# Fitting a nanobody to a bacterial DUF4357 domain

A protein surface built from β-strands and short loops poses a mixed chemical problem. At this site, arginines and lysines lie among tyrosines, leucines and exposed backbone groups. A binder must pay for stripping water from the polar groups while also fitting the nonpolar ones. Our target is a bacterial DUF4357 domain-containing protein, possibly just one domain of it, and our binder is a 119-residue nanobody.

Target sequence: MRNGQGIYANYKGRTYQAAVYSTGIIRLRGKKYLTPTAAAMSIVDSRTRNGWTFWMYKDGKGNLVPLKKLRK

Starting nanobody: QVKLQESGGGLVQPGESLTLSCAVSVRIFSILSMGWYRQAPGKQREMVASINSDGYADYLDSVKGRFTVSRDNTKNTVKLQMNSLKPEDTAIYYCNAVDLRSNRLREYWGQGTQVTVSS

This is the structural model for those sequences.
Amino acid sequence: MRNGQGIYANYKGRTYQAAVYSTGIIRLRGKKYLTPTAAAMSIVDSRTRNGWTFWMYKDGKGNLVPLKKLRK
Amino acid sequence: QVKLQESGGGLVQPGESLTLSCAVSVRIFSILSMGWYRQAPGKQREMVASINSDGYADYLDSVKGRFTVSRDNTKNTVKLQMNSLKPEDTAIYYCNAVDLRSNRLREYWGQGTQVTVSS
Repeated sequence: MRNGQGIYANYKGRTYQAAVYSTGIIRLRGKKYLTPTAAAMSIVDSRTRNGWTFWMYKDGKGNLVPLKKLRK
Repeated sequence: QVKLQESGGGLVQPGESLTLSCAVSVRIFSILSMGWYRQAPGKQREMVASINSDGYADYLDSVKGRFTVSRDNTKNTVKLQMNSLKPEDTAIYYCNAVDLRSNRLREYWGQGTQVTVSS
């Protein structure tokens, strides 16, 4: 994944865009988050949300895939 | 069709300011995530600033405090105020809109506007 790669989510009809660094740090709405779940929890109004499935990215083929596809 | 058109680029000296504007022709502007990207020759395109549909903005560390992004949902415009410009800010600046509804990512890009800060 490129440094500053865009990641995306839809929540309650709105599209959110964030950037992820090669270090795994996520920049969202003026704050930095160490994990995708922490970033997701800043948006959602529930107690938990799995950030690795909440955030999506565009892979090299142009397909929209969950961020978890980068793990392993 | 969604059209994004940037304006406001130009040649400036270090320390000067520019305001970029992006006019967006779409009915769903208020639910889009809007952003400004830049790409210098030989470098990867990077997100400089974004402003989500909730009005909250985010900035690349190197421009934080100098650049301000804003959106006007009644005029369907996004602006990037760039103050204290430096030669390293020289790039083509692109307006971007993102719509992720129905599990389909739609990305819209403008043609870009050149910003050149003399060294």

All structures and binding effects here come from calculation, not from experiment. Residues are numbered sequentially along each chain, without an antibody numbering scheme. Mutations always belong to the binder, and each variant is compared with the parent sequence, the best design up to that point.

## S33D and S53T

Together, S33D and S53T are predicted to be deleterious. In the parent, S33 of CDR1 rests against target T15 and hydrogen-bonds to target Q17, while S53 of CDR2 lies against target R14. The variant cannot be placed reliably on the target, so its contacts are unknown. Aspartate may be costly to bury where a small, neutral serine fits, but threonine's extra methyl could also matter.

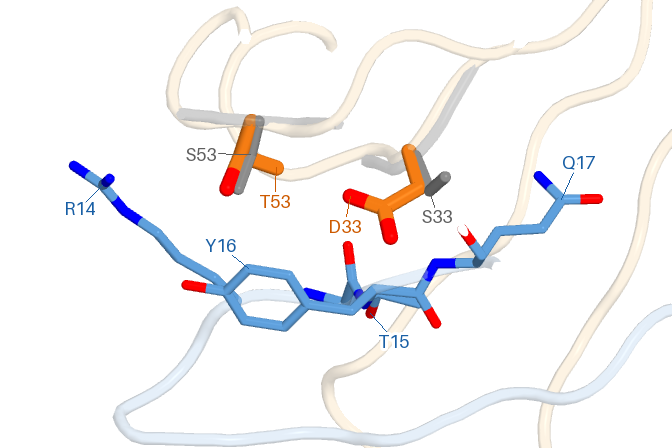
S33D and S53T are overlaid on the parent's pose near target R14, T15 and Q17, with old side chains gray, new ones orange and target residues blue. In every panel, a dashed line is a polar contact in that particular model; only those that persist from model to model count as bonds in the text.

## N52F and D58E

With N52F and D58E, the nanobody is expected to be a weaker binder. Both sites are in CDR2. N52 lies against target Y16 and hydrogen-bonds to the backbone of target Q17. D58 forms a salt bridge with target R27 and a hydrogen bond to the backbone of target G30. No dependable complex emerges for the variant. Phenylalanine cannot replace the amide's bond, and glutamate may carry the charge too far out.

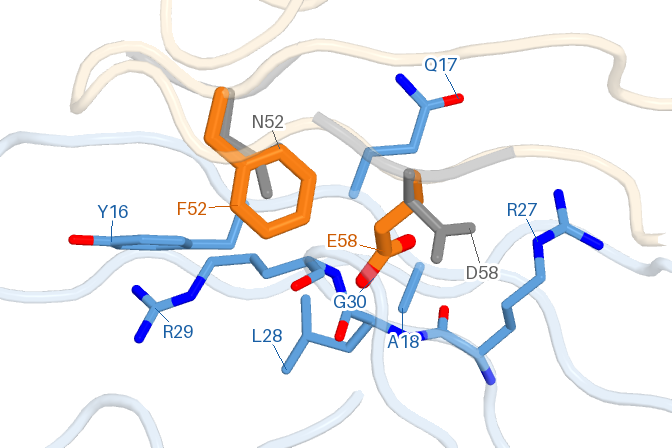
N52F and D58E are overlaid on the parent's pose beside target Y16, Q17, R27 and G30.

## D58Q and Y59Q

The predicted effect of D58Q with Y59Q is negative, and the binding geometry becomes uncertain. Glutamine at 58 lacks the charge for the salt bridge to target R27. Binder Y59 bonds to that same arginine through its backbone, which glutamine could in principle still do. The lost charge is thus the simpler explanation, though it is not tested alone.

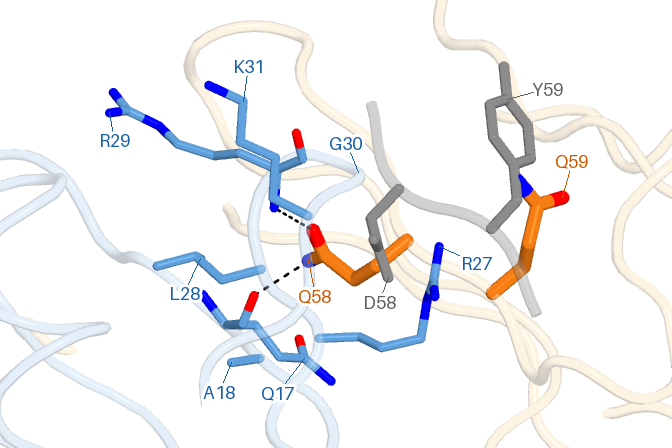
D58Q and Y59Q are shown with target residues R27 to K31.

## S50Q and D99R

The pair S50Q and D99R is computed to be favorable. In CDR2, S50 only grazes target Q17, whereas the longer Q50 settles against it. Position 99, in CDR3, merely brushes target T15 with either side chain. Elsewhere, binder D61 loses its salt bridge to target K32, and binder V98 loses contact with target T15.

Better filling beside target Q17 is a plausible source of the gain, but the charge reversal at 99 may contribute. This variant becomes the parent sequence.

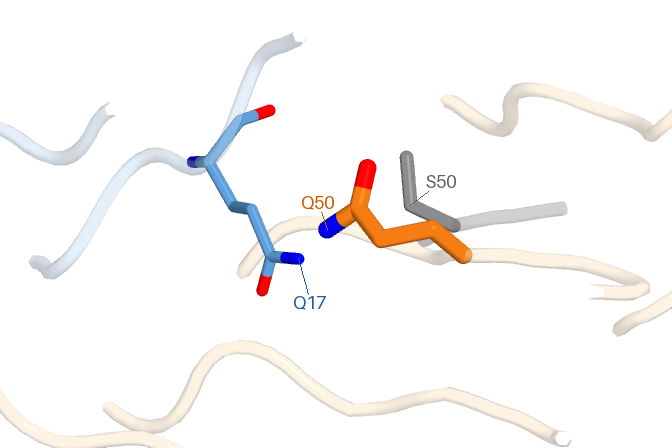
S50Q is shown next to target Q17.

## Y59F and L100D

A variant carrying Y59F and L100D is much less likely to bind, by the model. L100 of CDR3 nestles among target Y8, A9, N10 and L64, and its backbone hydrogen-bonds to target N10 and T15. The variant has no trustworthy placement. A carboxylate in this partly nonpolar setting probably costs more than Y59F, which removes a hydroxyl from a residue that reaches target R27 through its backbone.

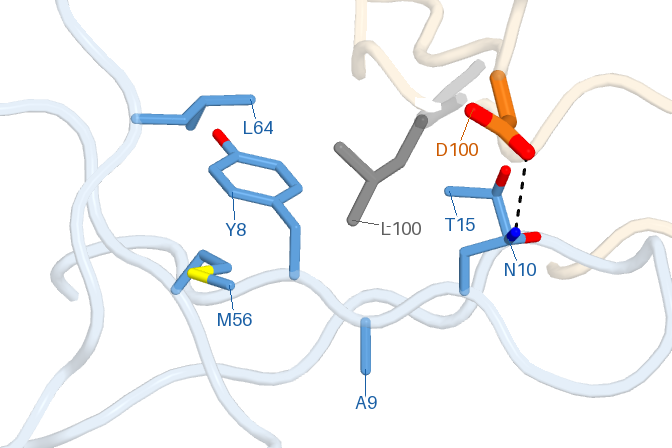
L100D is shown among target Y8, A9, N10, T15 and L64.

## D54Y and R99Y

D54Y plus R99Y is predicted to be strongly deleterious. D54 of CDR2 forms a salt bridge with target R29, while binder R99 makes only glancing contact with target T15. The model cannot settle on a complex for the variant. Replacing a paired charge with a bulky neutral ring is a likely cause, although R99 could matter in ways its contacts do not show.

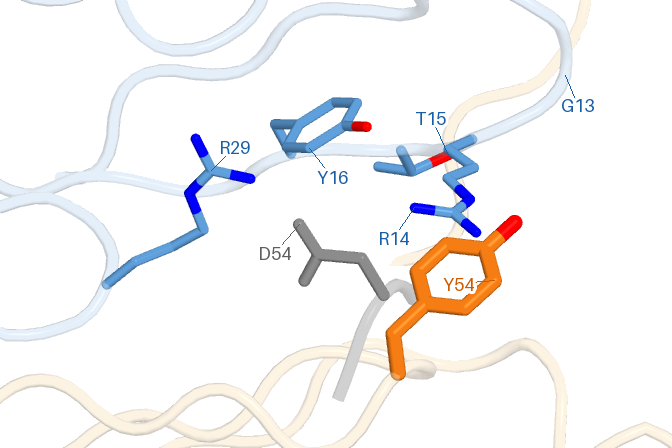
D54Y is shown near target R14, Y16 and R29.

## S53Y and D58G

Combining S53Y with D58G is computed to be unfavorable and leaves the pose unresolved. Binder S53 touches target R14 and bonds to it through the backbone, so a tyrosine might crowd a close approach. Glycine at 58 removes the side chain that pairs with target R27 and may also loosen the local backbone.

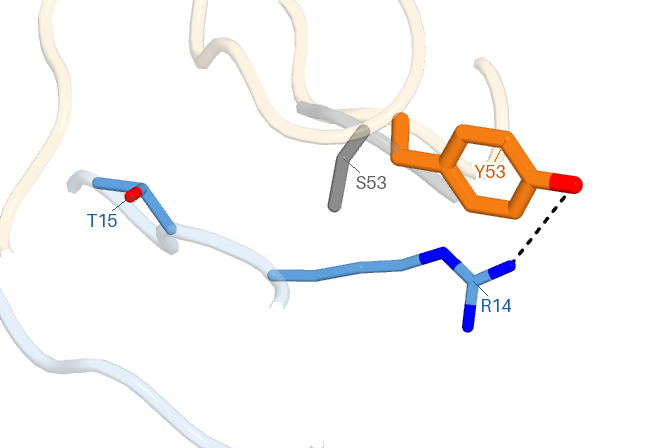
S53Y is shown beside target R14 and T15.

## N52I and V98L

The variant with N52I and V98L is expected to be a weaker binder, and its position on the target is uncertain. Like phenylalanine earlier, isoleucine at 52 offers no side-chain hydrogen bond to the backbone of target Q17. V98 of CDR3 sits against target Y8, where leucine keeps the nonpolar character but changes size and branching. Either mutation could spoil the fit.

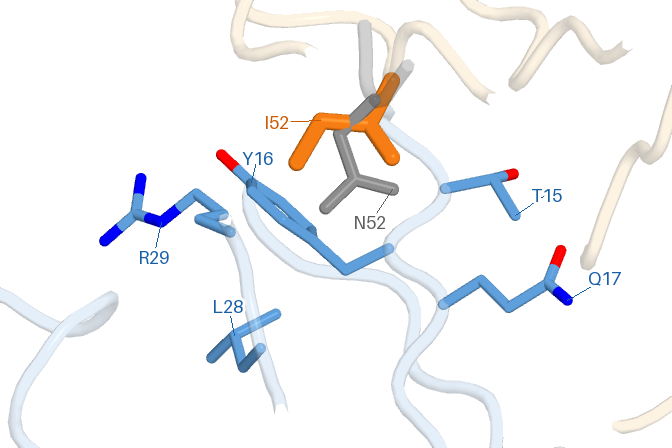
N52I is shown with target Y16, Q17 and R29.

## S30R and I31F

S30R and I31F, both in CDR1, are predicted to be roughly neutral. Binder residue 30 skims target R14 as either serine or arginine. F31, like I31, lies against target G13 and R14 and keeps a backbone-to-backbone hydrogen bond with target T15. A main-chain bond can survive a change of side chain, which may explain the tolerance. The parent sequence is retained.

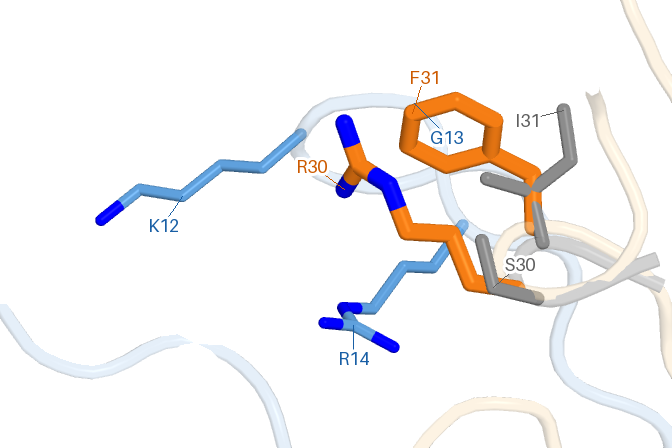
S30R and I31F are shown beside target K12, G13 and R14.

## D54E and D58K

For D54E with D58K, the predicted effect is strongly negative. The parent's aspartates pair with target R29 and R27, respectively, and the variant yields no credible complex. Lysine at binder position 58 would turn an attraction into a repulsion. Glutamate at 54 keeps its charge but changes its reach, and this pairing cannot tell us whether that alone is tolerated.

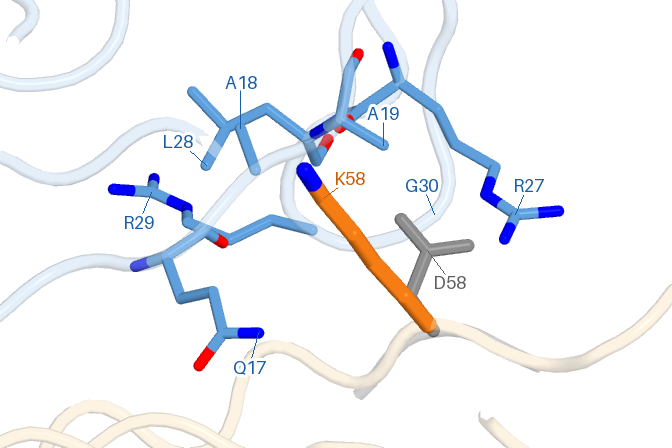
D58K is overlaid on the parent's pose near target R27, L28, R29 and G30.

## Y56K and L105R

Introducing Y56K and L105R makes the nanobody far less likely to bind, by the model. Y56 of CDR2 leans on target R29, and L105 of CDR3 fits against target Y8, K58 and L64. The variant's placement is unreliable. Both mutations bring positive charge toward basic residues, but L105R also gives up a compact nonpolar contact, which may be the greater cost.

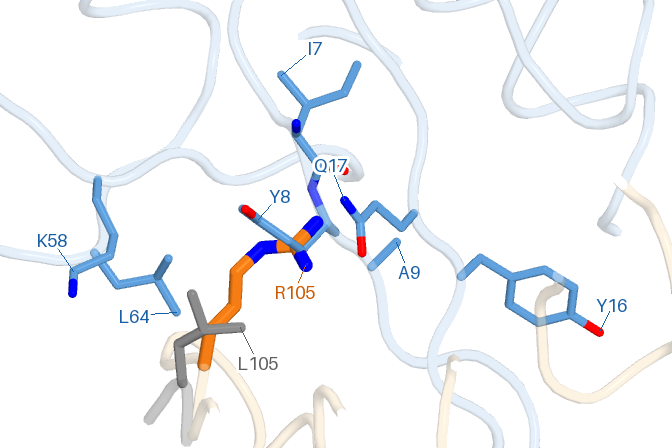
L105R is overlaid on the parent's pose beside target Y8, K58 and L64.

## R99Y and L100P

R99Y together with L100P is computed to be unfavorable, with no well-defined complex. Binder R99 has little contact to lose, but L100 engages the target through both side chain and backbone. Proline lacks leucine's reach toward target Y8 and L64. It also has no backbone NH, so it could disrupt the hydrogen bonding to target N10 and T15.

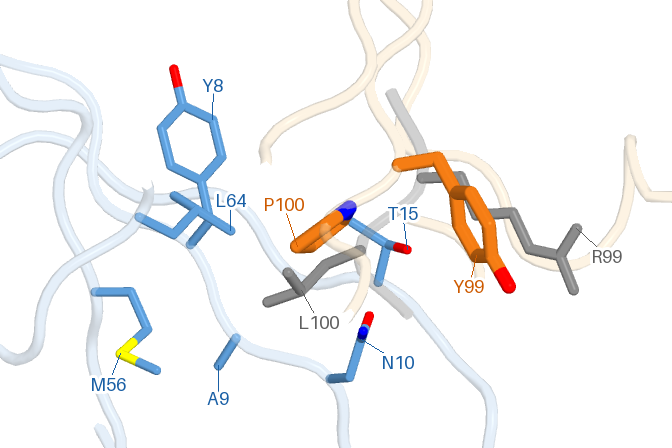
R99Y and L100P are shown with target Y8, N10, T15 and L64.

## Q50S and Y56E

With Q50S and Y56E, we expect a weaker binder, and the model gives no firm orientation. Serine presumably surrenders the contact that binder Q50 makes with target Q17. Glutamate at 56 looks like a natural partner for target R29, which the tyrosine lies against, yet the pair still loses ground. An opposite charge nearby does not guarantee a net gain.

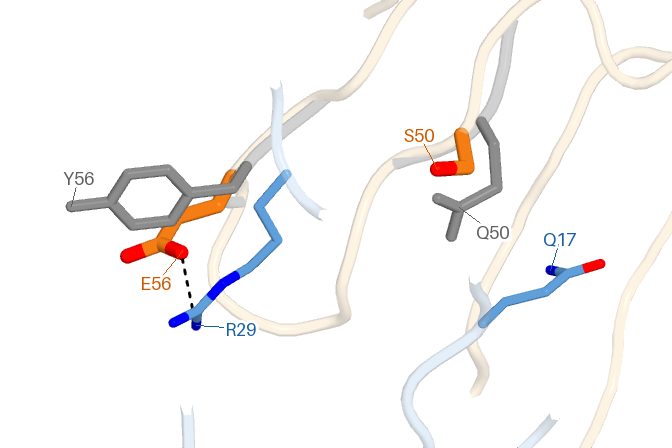
Q50S and Y56E are shown with target Q17 and R29.

## D54W and R99G

D54W and R99G are predicted to be highly deleterious as a pair, and the variant finds no convincing seat on the target. Tryptophan cannot replace the salt bridge from binder D54 to target R29. Glycine at 99 removes only a faint contact with target T15, but may make CDR3 more flexible. The parent sequence keeps both residues.

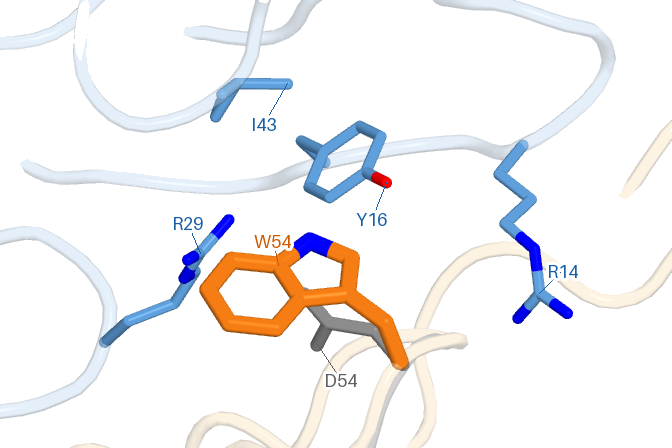
D54W is overlaid on the parent's pose near target R14, Y16 and R29.

## I28S and Y56R

The predicted effect of I28S with Y56R is positive. Binder position 28, in CDR1, has no persistent target contact before or after. R56 lies against target R29 as the tyrosine did, despite bringing like charges together. Binder N52 gains contact with target R29, and binder D58 shifts its close contact from target R27 toward G30.

Arginines can stack their flat guanidinium groups, which may soften the repulsion, but these contacts do not clearly explain the gain. The result also cautions against blaming the Y56K and L105R outcome simply on positive charge at 56. This variant becomes the parent sequence.

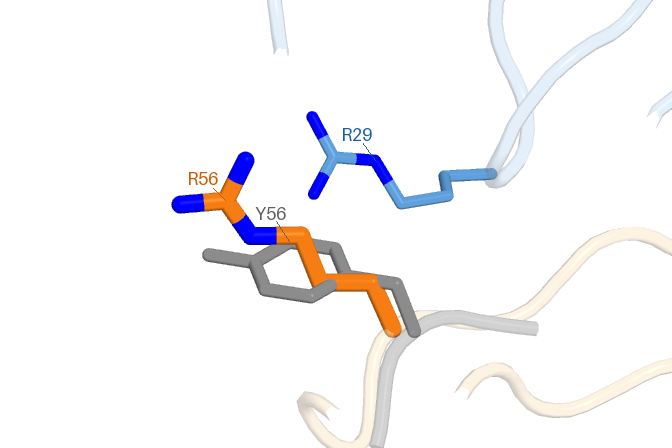
Y56R is shown beside target R29.

## F29L and R56P

The variant with F29L and R56P is expected to be a much stronger binder. Neither residue at binder position 29, in CDR1, holds a lasting target contact. P56 keeps the contact with target R29 without the like charge. Binder D58 gains hydrogen bonds to the backbone of target R29 and G30. Meanwhile, binder I31 loses its packing against target G13 and R14, as does binder S53 against R14.

Proline may both relieve repulsion and stiffen CDR2 in a shape that presents D58 well, although F29L could act indirectly. Both mutations pass into the parent sequence.

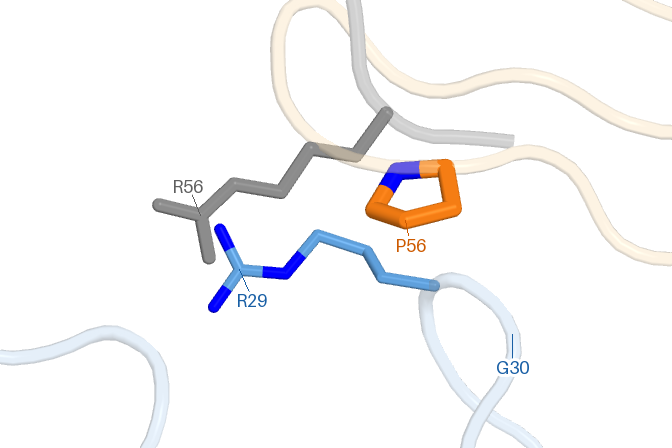
R56P is shown with target R29 and G30.

## L105N and E107Y

L105N with E107Y is computed to be very unfavorable. In the parent's CDR3, L105 fits against target Y8, K58 and L64, and E107 forms a salt bridge with target K58. The variant adopts a different pose, in which N105 just grazes target T23, I25 and L34, and Y107 brushes target L34. Losing a nonpolar contact and its neighboring charge pair together probably releases this end of the interface.

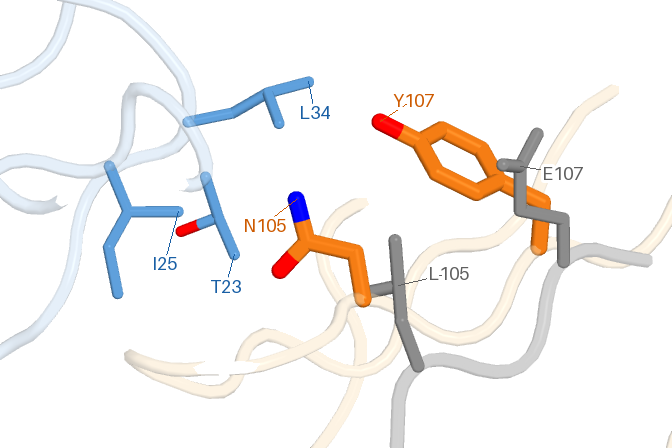
L105N and E107Y are shown near target T23, I25 and L34, with the parent laid onto the variant's pose.

## S33N and P56Y

Making S33N and P56Y leaves the nanobody much less likely to bind, by the model, and its pose is in doubt. Asparagine can hydrogen-bond, but may be too large for the space binder S33 occupies by target T15 and Q17. Tyrosine at 56 contacted target R29 in earlier parents, so it can fit there, but it gives up any shaping that proline provides.

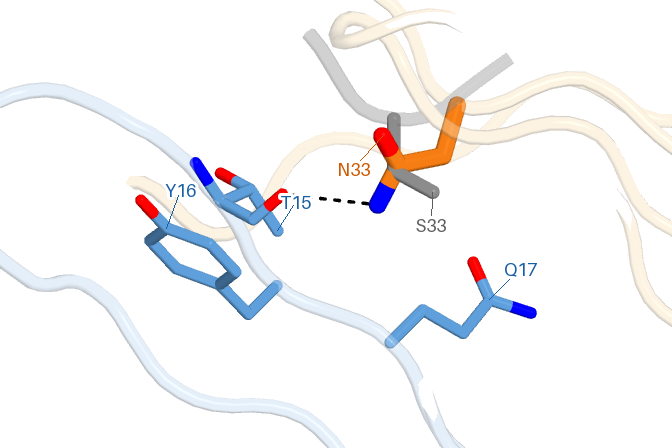
S33N is shown beside target T15, Y16 and Q17.

## S33N and L100D

S33N combined with L100D is predicted to be strongly deleterious, and no reliable complex results. The mutations alter the serine that bonds to target Q17 and the leucine that sits by target Y8 and L64. Each has appeared in another unfavorable pair, which casts suspicion on both without separating their effects. The parent sequence stands.

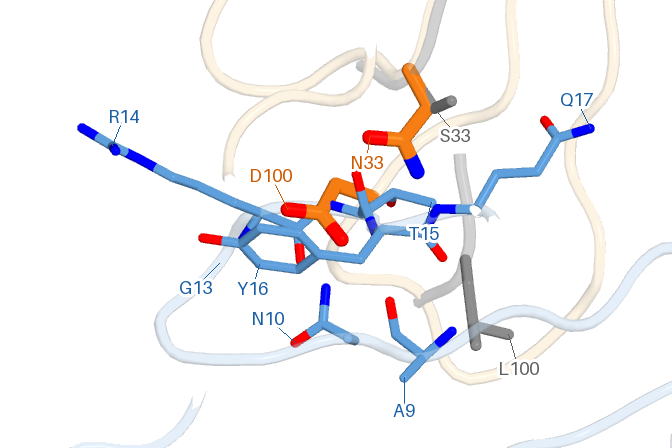
S33N and L100D are overlaid on the parent's pose near target A9, N10, T15 and Q17.

## The resulting design

The best design overall is the variant that introduced F29L and R56P. Relative to the start it carries I28S, F29L, S50Q, Y56P and D99R. It is expected to be a much stronger binder than the starting nanobody, and its interface is predicted with confidence.

Final sequence: QVKLQESGGGLVQPGESLTLSCAVSVRSLSILSMGWYRQAPGKQREMVAQINSDGPADYLDSVKGRFTVSRDNTKNTVKLQMNSLKPEDTAIYYCNAVRLRSNRLREYWGQGTQVTVSS

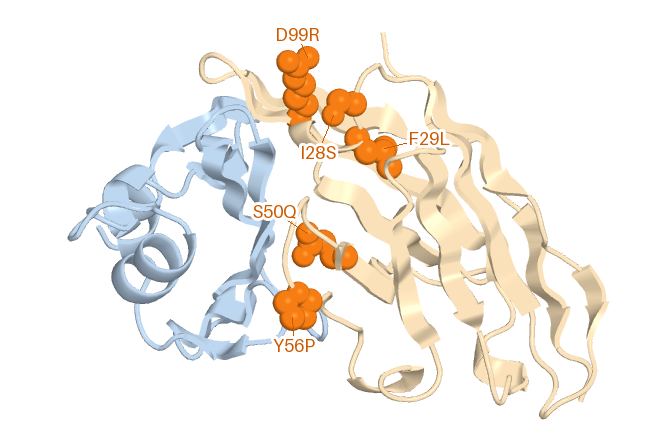
The final complex is shown with the target in pale blue, the binder in pale orange and the side chains that differ from the start as orange spheres.

## What this target wants from a binder

Because every variant changes two residues, preferences at single positions are inferences. In CDR3, the predictions favor nonpolar side chains around target Y8: binder V98, L100 and L105, with the leucines also reaching target L64. Binder E107 complements them by pairing with target K58.

Along the target strand from T15 to Q17, the predictions favor precisely sized polar groups. Binder S33 hydrogen-bonds to target Q17, Q50 rests against it, and N52 bonds to its backbone. Main-chain hydrogen bonds from binder I31 and L100 secure the same stretch at target T15, and position 31 appears to tolerate a larger nonpolar side chain.

Around the target's arginines, the predictions favor short acidic side chains. In the final model, binder D54 pairs with target R14 and R29, framework residue D61 pairs with target R27, and D58 bonds to the backbone of target R29 and G30. A compact, uncharged proline at binder position 56 suits the contact with target R29.

The changes to avoid, by these predictions, are replacing the binder's aspartates at 54 and 58, enlarging S33 or S53, making position 52 nonpolar, putting polar or charged residues at 100 or 105, and placing proline at 100.